# An antibody on the strand-and-loop surface of a DUF2442 protein

The surface covered by this antibody Fv was a patch of strands and adjoining loops, mostly near the N-terminus of a bacterial DUF2442 domain-containing protein. All structures and outcomes here were computed rather than measured, so every statement about binding is a prediction from a modelled interface.

Target: MKLINIEPRNDYILRIYLDDNSVVDFDVKAELERIPCYKSLYDKALFNAVQFKNKRVFWNDQCDFHLDQILERGRVVG

Starting design: VH: DVQLQQSGAELVRPGASVKLSCKASGYTFTDKFMHWVKQTPVHGLEWIGAIFPKNDYTAYSQKFKGKATKTADKSSSTAYMELRSLTSEDSAVYYCTIQRPGLAYFDYWGQGTLVTVSS VL: DIVMTQSPKSMSMSVGERVTLSCKASENIRKKLSWYQQKPEQSPKLLIYGASTRYTGVPDRFTGSGSATDFTLTLSSVQAEDLADYYCGQLFGKTVTFGAGTKLELK

The two are predicted to dock like this:
């Protein structure tokens, strides 16, 4: 399972595109309320600057998710 | 207005290589997969592979690994496909077509490039 | 790879007749099936996506149906301009495969 692309969407949703042509929506908003280091992501400019490399989705050294967490907690939408 | 403009017909000899091009306009080139499809009267439409220009992710049909190499030039919004070690079985019309990630269809196609391999 | 089997290989029809084309997948592809029309010396043209949704500009005489493995394309009343090759294609999983096509000819 490889990560192909990420689209940041409204209401702190990441739309994750996978190499099997499936699509997963990951709700980062729930994590913003749980983990203090993610409070910086309330800044939409920062949230929209999300990057990925291999299985790591990240904004900076402190704020990241692994693809395994996204697949476990995300919602398949296509 | 989305357009995919393919390079002109090729007449080539066995053993040579050919590089086909597909120039995209009317959409953000990095937002969609570019696919290549081979067509012959005998086999119909055969998928060769795809490239995602944003990050150069590629996928290939197993049949075409080693035969075809895909690249994309973001600055010119142009995708390329090189076919190597040509044989008469590579004679075909080759199409480029696009797909938005996550959607399961090809809505725009290039006009096709005829490749003829003759001894 | 997922094998897509189309039938019939060809069909001769008169204008106004009802036509049903079949496309069967070797495994469950949900509704990730599209239909394409190709006229001589033209590129394929998308007709139906998501198994049953008509693409913009496609006449309502074209109807797609099915899911999982069994799909059909129905023309309620064939017109002369519908004489073409018809392909189904699947974009489920990591690879793309097409059926071998159905040629629709005028009787």
């Amino acid at each position: 399972m490889k990560l192909i692309n990420i689209e940041p969407r409204n209401d702190y949703i990441l739309r994750i595109y996978l190499d099997d042509n499936s699509v997963v929506d990951f709700d980062v908003k729930a994590e913003l309320e749980r983990i203090p280091c993610y409070k910086s992501l309330y800044d939409k400019a920062l949230f929209n600057a999300v990057q990925f490399k291999n299985k790591r989705v990240f904004w900076n050294d402190q704020c990241d998710f692994h693809l395994d967490q996204i697949l476990e907690r995300g919602r398949v939408v296509g | 207005d989305v357009q995919l403009q393919q390079s002109g017909a090729e007449l080539v000899r066995p053993g040579a290589s050919v590089k086909l091009s597909c120039k995209a306009s009317g959409y953000t080139f990095t937002d969609k997969f570019m696919h290549w499809v081979k067509q012959t009267p005998v086999h119909g439409l055969e998928w060769i592979g795809a490239i995602f220009p944003k990050n150069d992710y590629t996928a290939y049909s197993q049949k075409f690994k080693g035969k075809a190499t895909k690249t994309a030039d973001k600055s010119s919004s142009t995708a390329y496909m090189e076919l190597r070690s040509l044989t008469s079985e590579d004679s075909a019309v080759y199409y480029c077509t696009i797909q938005r990630p996550g959607l399961a269809y090809f809505d725009y196609w290039g006009q096709g490039t005829l490749v003829t391999v003759s001894s | 790879d997922i094998v897509m089997t189309q039938s019939p290989k060809s069909m001769s029809m008169s204008v106004g007749e009802r036509v049903t084309l079949s496309c069967k997948a070797s495994e469950n592809i949900r509704k990730k099936l599209s239909w394409y029309q190709q006229k001589p010396e033209q590129s394929p043209k998308l007709l139906i996506y998501g198994a049953s949704t008509r693409y913009t500009g496609v006449p309502d005489r074209f109807t797609g149906s099915g899911s999982a493995t069994d799909f059909t394309l129905t023309l309620s009343s064939v017109q002369a301009e519908d004489l073409a090759d018809y392909y189904c294609g699947q974009l489920f999983g990591k690879t793309v495969t097409f059926g071998a096509g159905t040629k629709l000819e005028l009787k």

Residues are numbered sequentially along each chain. In the starting model, heavy CDR-H1 and CDR-H2 lay against target I4 and N5, CDR-H3 met Y17 and N21, and the light chain contacted D19, D20 and N21. Each candidate was made from the template, the best design up to that point, and compared with it.

## The CDR3 loops and the target's D20–N21 loop

The first candidate carried light F92Y, at a CDR-L3 position with no steady target contact. It was predicted to bind about as strongly as the template and was not kept. The tyrosine made no lasting contact either, so its hydroxyl probably had nothing to engage.

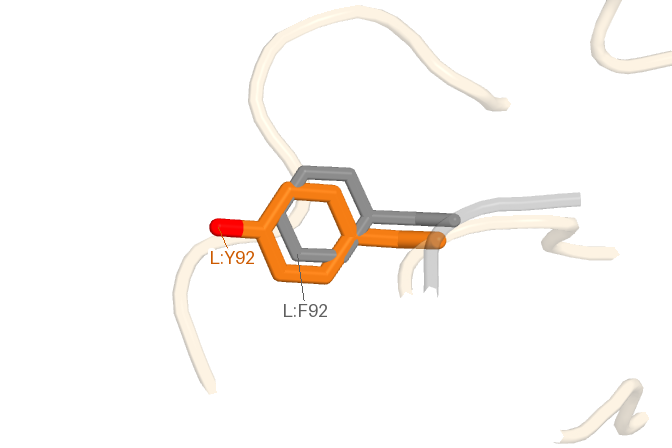
Light F92Y, with no target residue near enough to draw; close-ups show old side chains in gray, new ones in orange and target residues in blue. Dashes in these pictures mark polar contacts in a single prediction; the text counts only contacts that most of the models share.

Heavy G102E changed a CDR-H3 glycine whose backbone hydrogen-bonded to target N21. The expected effect on affinity was strongly detrimental. The complex could not be modelled reliably, perhaps because a backbone lying so close to the target left little room for a side chain.

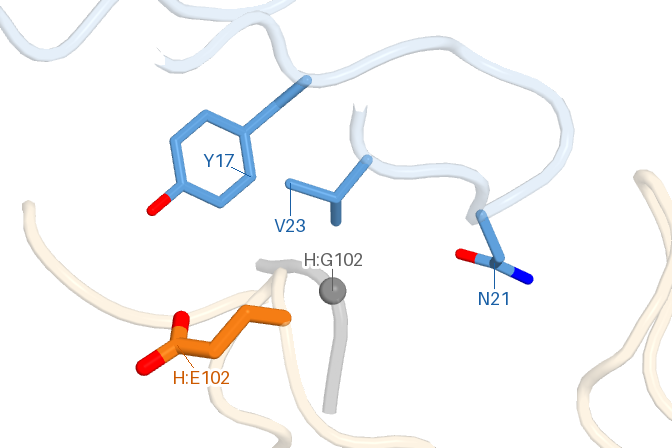
Heavy G102E with target Y17, N21 and V23.

Heavy A104 only grazed target N21. When heavy A104K was introduced, predicted binding was greatly weakened. No dependable pose emerged, and a long, charged lysine may not have fitted where a methyl group had.

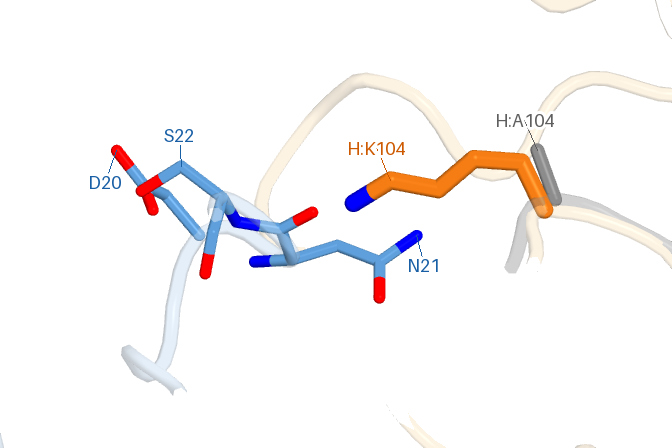
Heavy A104K, laid onto the template's pose, with target D20, N21 and S22.

Heavy G102I + light K32Q + light G93R altered hydrogen-bonding residues: G102 bonded to target N21, K32 in CDR-L1 to the N21 backbone, and G93 in CDR-L3 backbone to backbone with D20. This candidate was predicted to bind far more weakly than the template. Its placement was uncertain, and no single edit could be blamed, although both glycines had acquired bulky side chains.

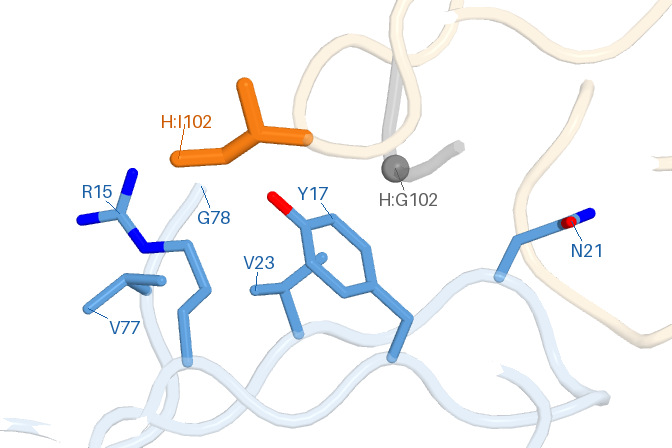
Heavy G102I with target R15, Y17, N21, V23, V77 and G78.

Heavy G102L put leucine in place of the glycine bonded to target N21. The computed effect on affinity was severely detrimental, and no trustworthy pose was found. Since an uncharged residue fared like glutamate, size or backbone geometry seemed a likelier cause than charge.

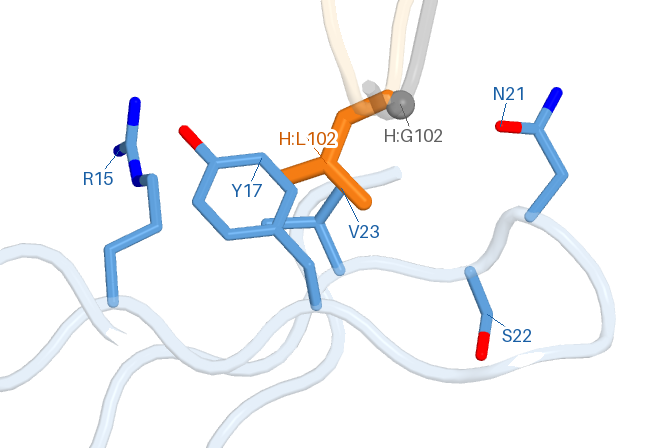
Heavy G102L, laid onto the template's pose, with target R15, Y17, N21, S22 and V23.

## The strand face and the neighbouring loop

Heavy F52Y + heavy P101Y + light L91F changed F52, which packed against target I4 and N5; P101, which rested on Y17; and L91, whose backbone bonded to N21. With these edits, predicted binding was essentially unchanged, and the template stayed.

Heavy Y101 lay against target I4, N5 and Y17 and hydrogen-bonded to N5 and E7. Heavy Y52 touched only I4, while light F91 kept the backbone bond. Elsewhere, heavy R100 formed a salt bridge with target E7, heavy Y57 reached K2, and light G93 bonded to N21. However, the bonds from heavy K54 to target N5, heavy N55 to the I4 backbone and heavy G102 to N21 disappeared. The gains and losses apparently cancelled.

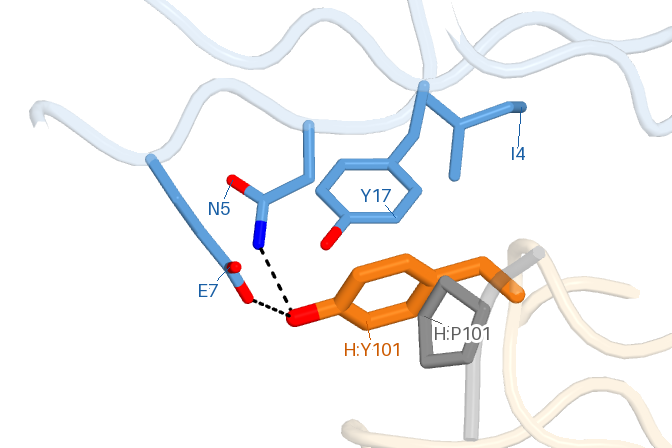
Heavy P101Y with target I4, N5, E7 and Y17.

Heavy Q99H + heavy A104N + light K32R centred on target N21, to which Q99 hydrogen-bonded, which A104 brushed, and whose backbone K32 bonded. The candidate was predicted to bind more weakly than the template. It lacked a reliable pose. These polar replacements may have had the wrong reach or shape, but their effects could not be separated.

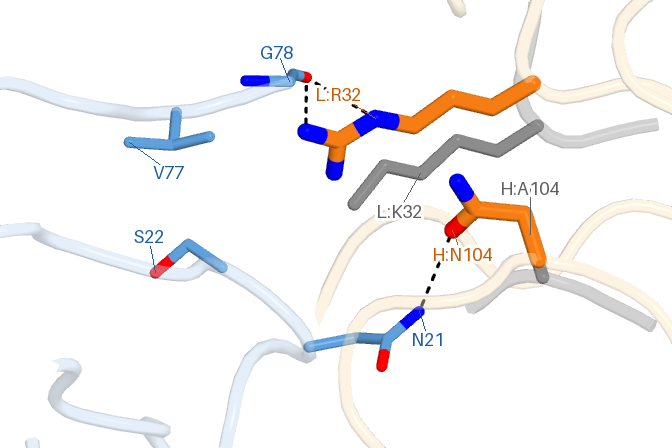
Light K32R and heavy A104N with target N21, S22, V77 and G78.

Light G93S added a small side chain to the glycine that paired with the backbone of target D20. The expected effect on affinity was strongly detrimental. No convincing complex formed in the model, suggesting that this position needed glycine's compactness or its wider range of backbone angles.

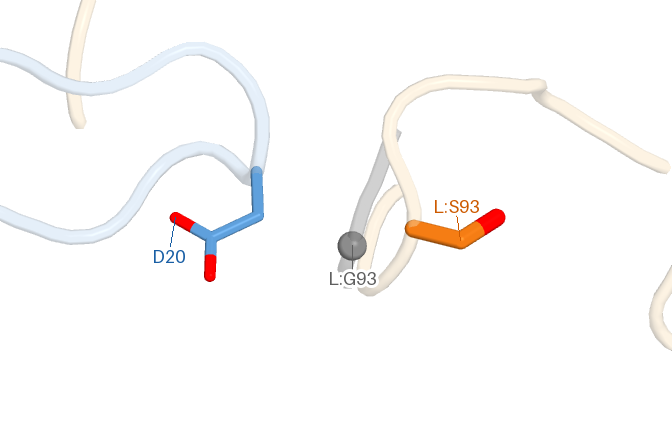
Light G93S with target D20.

Heavy G102R placed a long cation at the glycine bonded to target N21. Once it was introduced, predicted binding fell sharply. The pose was again unresolved, consistent with a site that excluded large side chains whatever their charge.

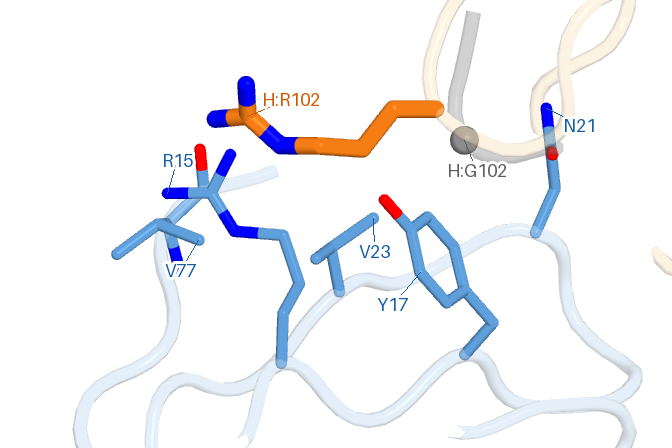
Heavy G102R, laid onto the template's pose, with target R15, Y17, N21, V23 and V77.

## The heavy-chain loops and their surroundings

Heavy F33H + R100N + P101L involved F33 of CDR-H1, which packed against target I4; R100, which had no steady contact; and P101, which lay on Y17. This candidate was predicted to bind more strongly and became the template.

Heavy L101 contacted target N5 as well as Y17, whereas heavy H33 only skimmed I4 and heavy N100 stayed uninvolved. Leucine may have covered the strand face better than proline, but no edit was tested alone, so the gain belonged to the set.

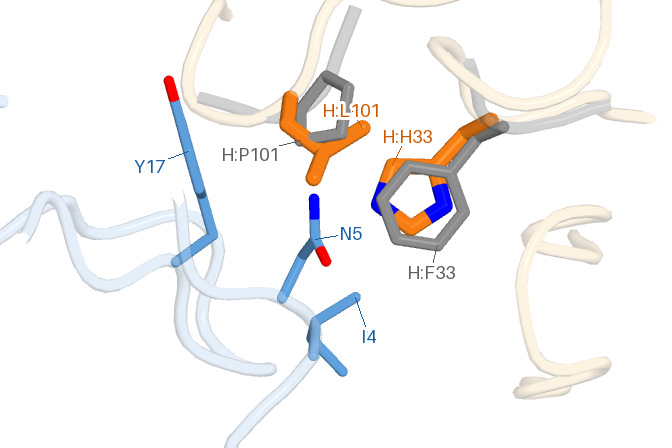
Heavy P101L and F33H with target I4, N5 and Y17.

Heavy L103E changed a CDR-H3 residue that bonded to target N21 through its backbone. The expected effect on affinity was beneficial, and the edit was carried into the template. Glutamate kept the same bond and added no contact, so the contacts did not explain the gain.

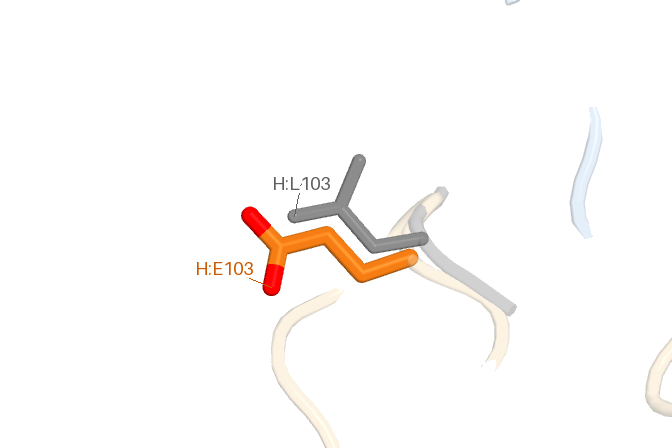
Heavy L103E, with no target residue near enough to draw.

Heavy F52 in CDR-H2 packed against target I4 and N5. When heavy F52L was introduced, predicted binding was greatly weakened. Leucine made only glancing contact with I4. Heavy K54 now packed against target N5, and heavy G102 lost its bond to N21. A broad aromatic ring probably supported this face as leucine could not, which also fitted the tolerance of tyrosine in an earlier combination.

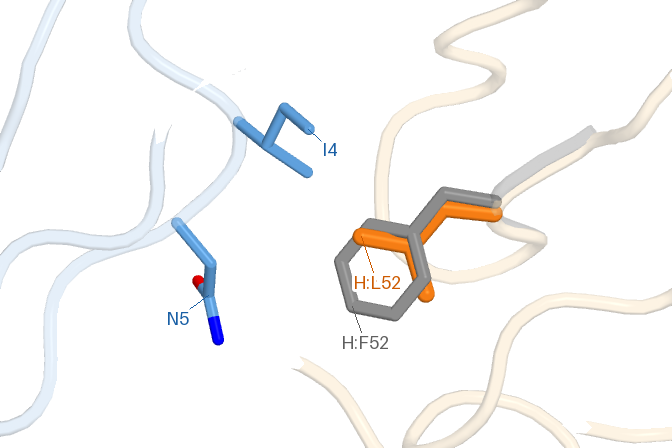
Heavy F52L with target I4 and N5.

Heavy Y57S + heavy E103T + light R30N changed Y57, which lay across target I4 and D19; E103, with its backbone bond to N21; and R30, which just reached G78. This candidate was predicted to bind far more weakly than the template and had no reliable pose. Losing the tyrosine's packing surface was a plausible cause, though not an isolated one.

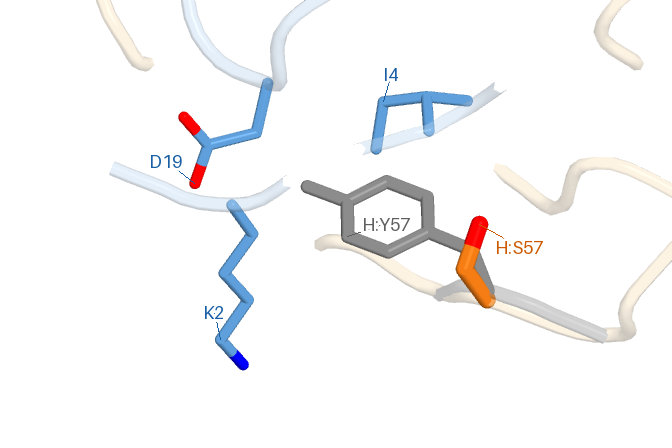
Heavy Y57S, laid onto the template's pose, with target K2, I4 and D19.

## The CDR3 backbones along target Y17 to N21

Heavy G102K substituted lysine for the glycine bonded to target N21. The computed effect on affinity was severely detrimental. The lysine pressed against target R15, bringing like charges together. Heavy E103 and light L91 lost their backbone bonds to N21, although light G93 gained one. Repulsion may have contributed, but displacement of the loop better fitted the results across this position.

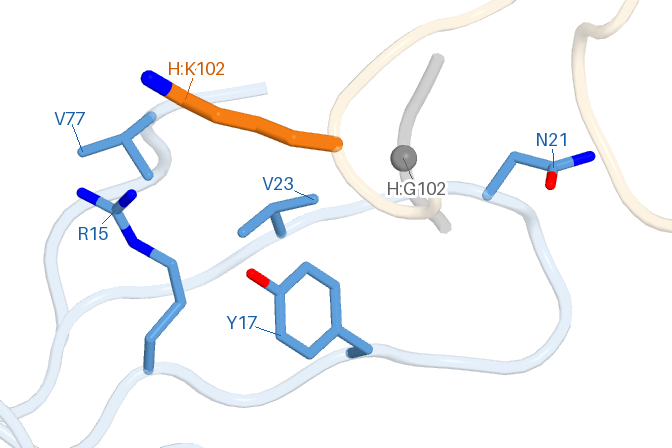
Heavy G102K with target R15, Y17, N21, V23 and V77.

Heavy L101P + heavy E103K + light K32R affected L101, by then packed against target Y17 alone, and E103 and K32, both bonded to N21. With these edits, predicted binding was much weaker, and no dependable pose was obtained. The set undid part of an earlier favorable combination, reversed a charge and repeated light K32R; any of these could have mattered.

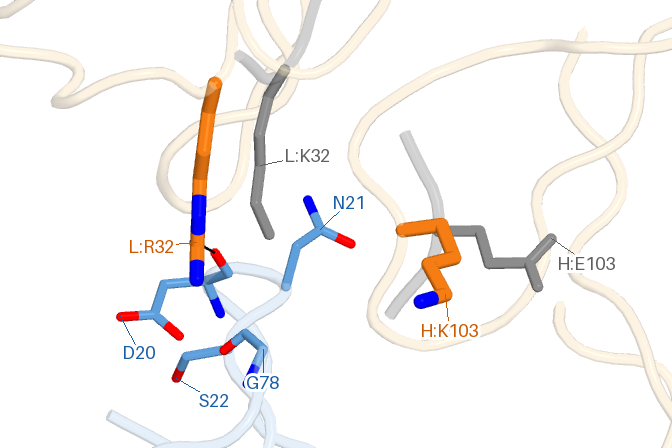
Light K32R and heavy E103K with target D20, N21, S22 and G78.

Light G93H placed a ring on the glycine paired with the backbone of target D20. The candidate was predicted to bind far more weakly than the template. Histidine only brushed target D19 and D20, the backbone pairing was gone, and light K32 lost its bond to N21. As with serine, a side chain here probably prevented close approach of the loops.

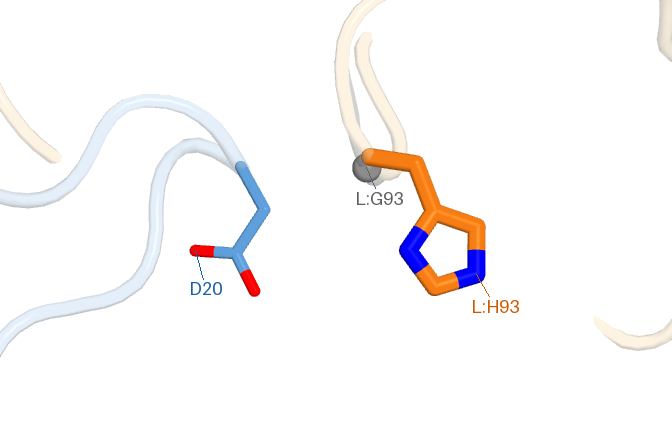
Light G93H with target D20.

Heavy G102E was tried on the updated template, where the glycine still bonded to target N21. The expected effect on affinity was strongly detrimental. Glutamate formed a salt bridge with target R15 and both packed against and hydrogen-bonded to Y17, but it also approached the like-charged E7. Heavy E103 lost its bond to N21, while light G93 gained one. Even attractive side-chain contacts apparently could not repay the disturbance to the backbone.

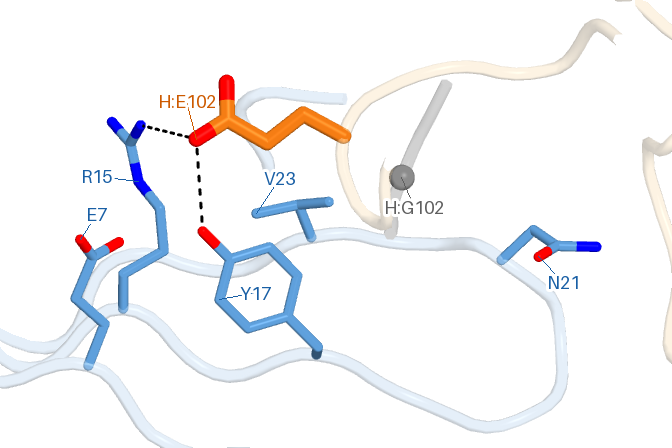
Heavy G102E with target E7, R15, Y17, N21 and V23.

## The interface as a whole

The best design carried heavy F33H + R100N + P101L + L103E, with the light chain unchanged. It was predicted to bind far more strongly than the starting design, and its modelled interface was of moderate confidence.

Final design: VH: DVQLQQSGAELVRPGASVKLSCKASGYTFTDKHMHWVKQTPVHGLEWIGAIFPKNDYTAYSQKFKGKATKTADKSSSTAYMELRSLTSEDSAVYYCTIQNLGEAYFDYWGQGTLVTVSS VL: DIVMTQSPKSMSMSVGERVTLSCKASENIRKKLSWYQQKPEQSPKLLIYGASTRYTGVPDRFTGSGSATDFTLTLSSVQAEDLADYYCGQLFGKTVTFGAGTKLELK

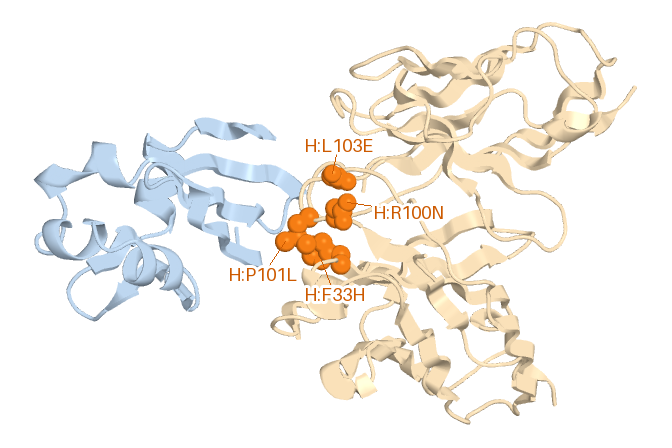
The final complex, with the target in pale blue, the binder in pale orange and side chains that differ from the start as orange spheres.

The predictions favored a binder that surrounded target N21 with hydrogen bonds, from the backbones of heavy G102, heavy E103 and light L91 and from heavy Q99 and light K32. They favored glycine at heavy 102 and at light 93, which paired with the target D20 backbone. Every replacement tried at either position was predicted to be much worse.

On the strands, the models favored an aromatic ring at heavy 52 against target I4 and N5 and, as part of a combination, leucine at heavy 101 against Y17. Glutamate was preferred to leucine at heavy 103, for reasons the contacts left open. Heavy Y57 packing, the hydrogen bonds of heavy K54 and N55, and the salt bridge from light K94 to target D19 completed the interface, though none was tested alone. The predictions argued against side chains on either glycine, lysine at heavy 104, leucine at heavy 52, and new contacts bought at the expense of the backbone bonds to target D20 and N21.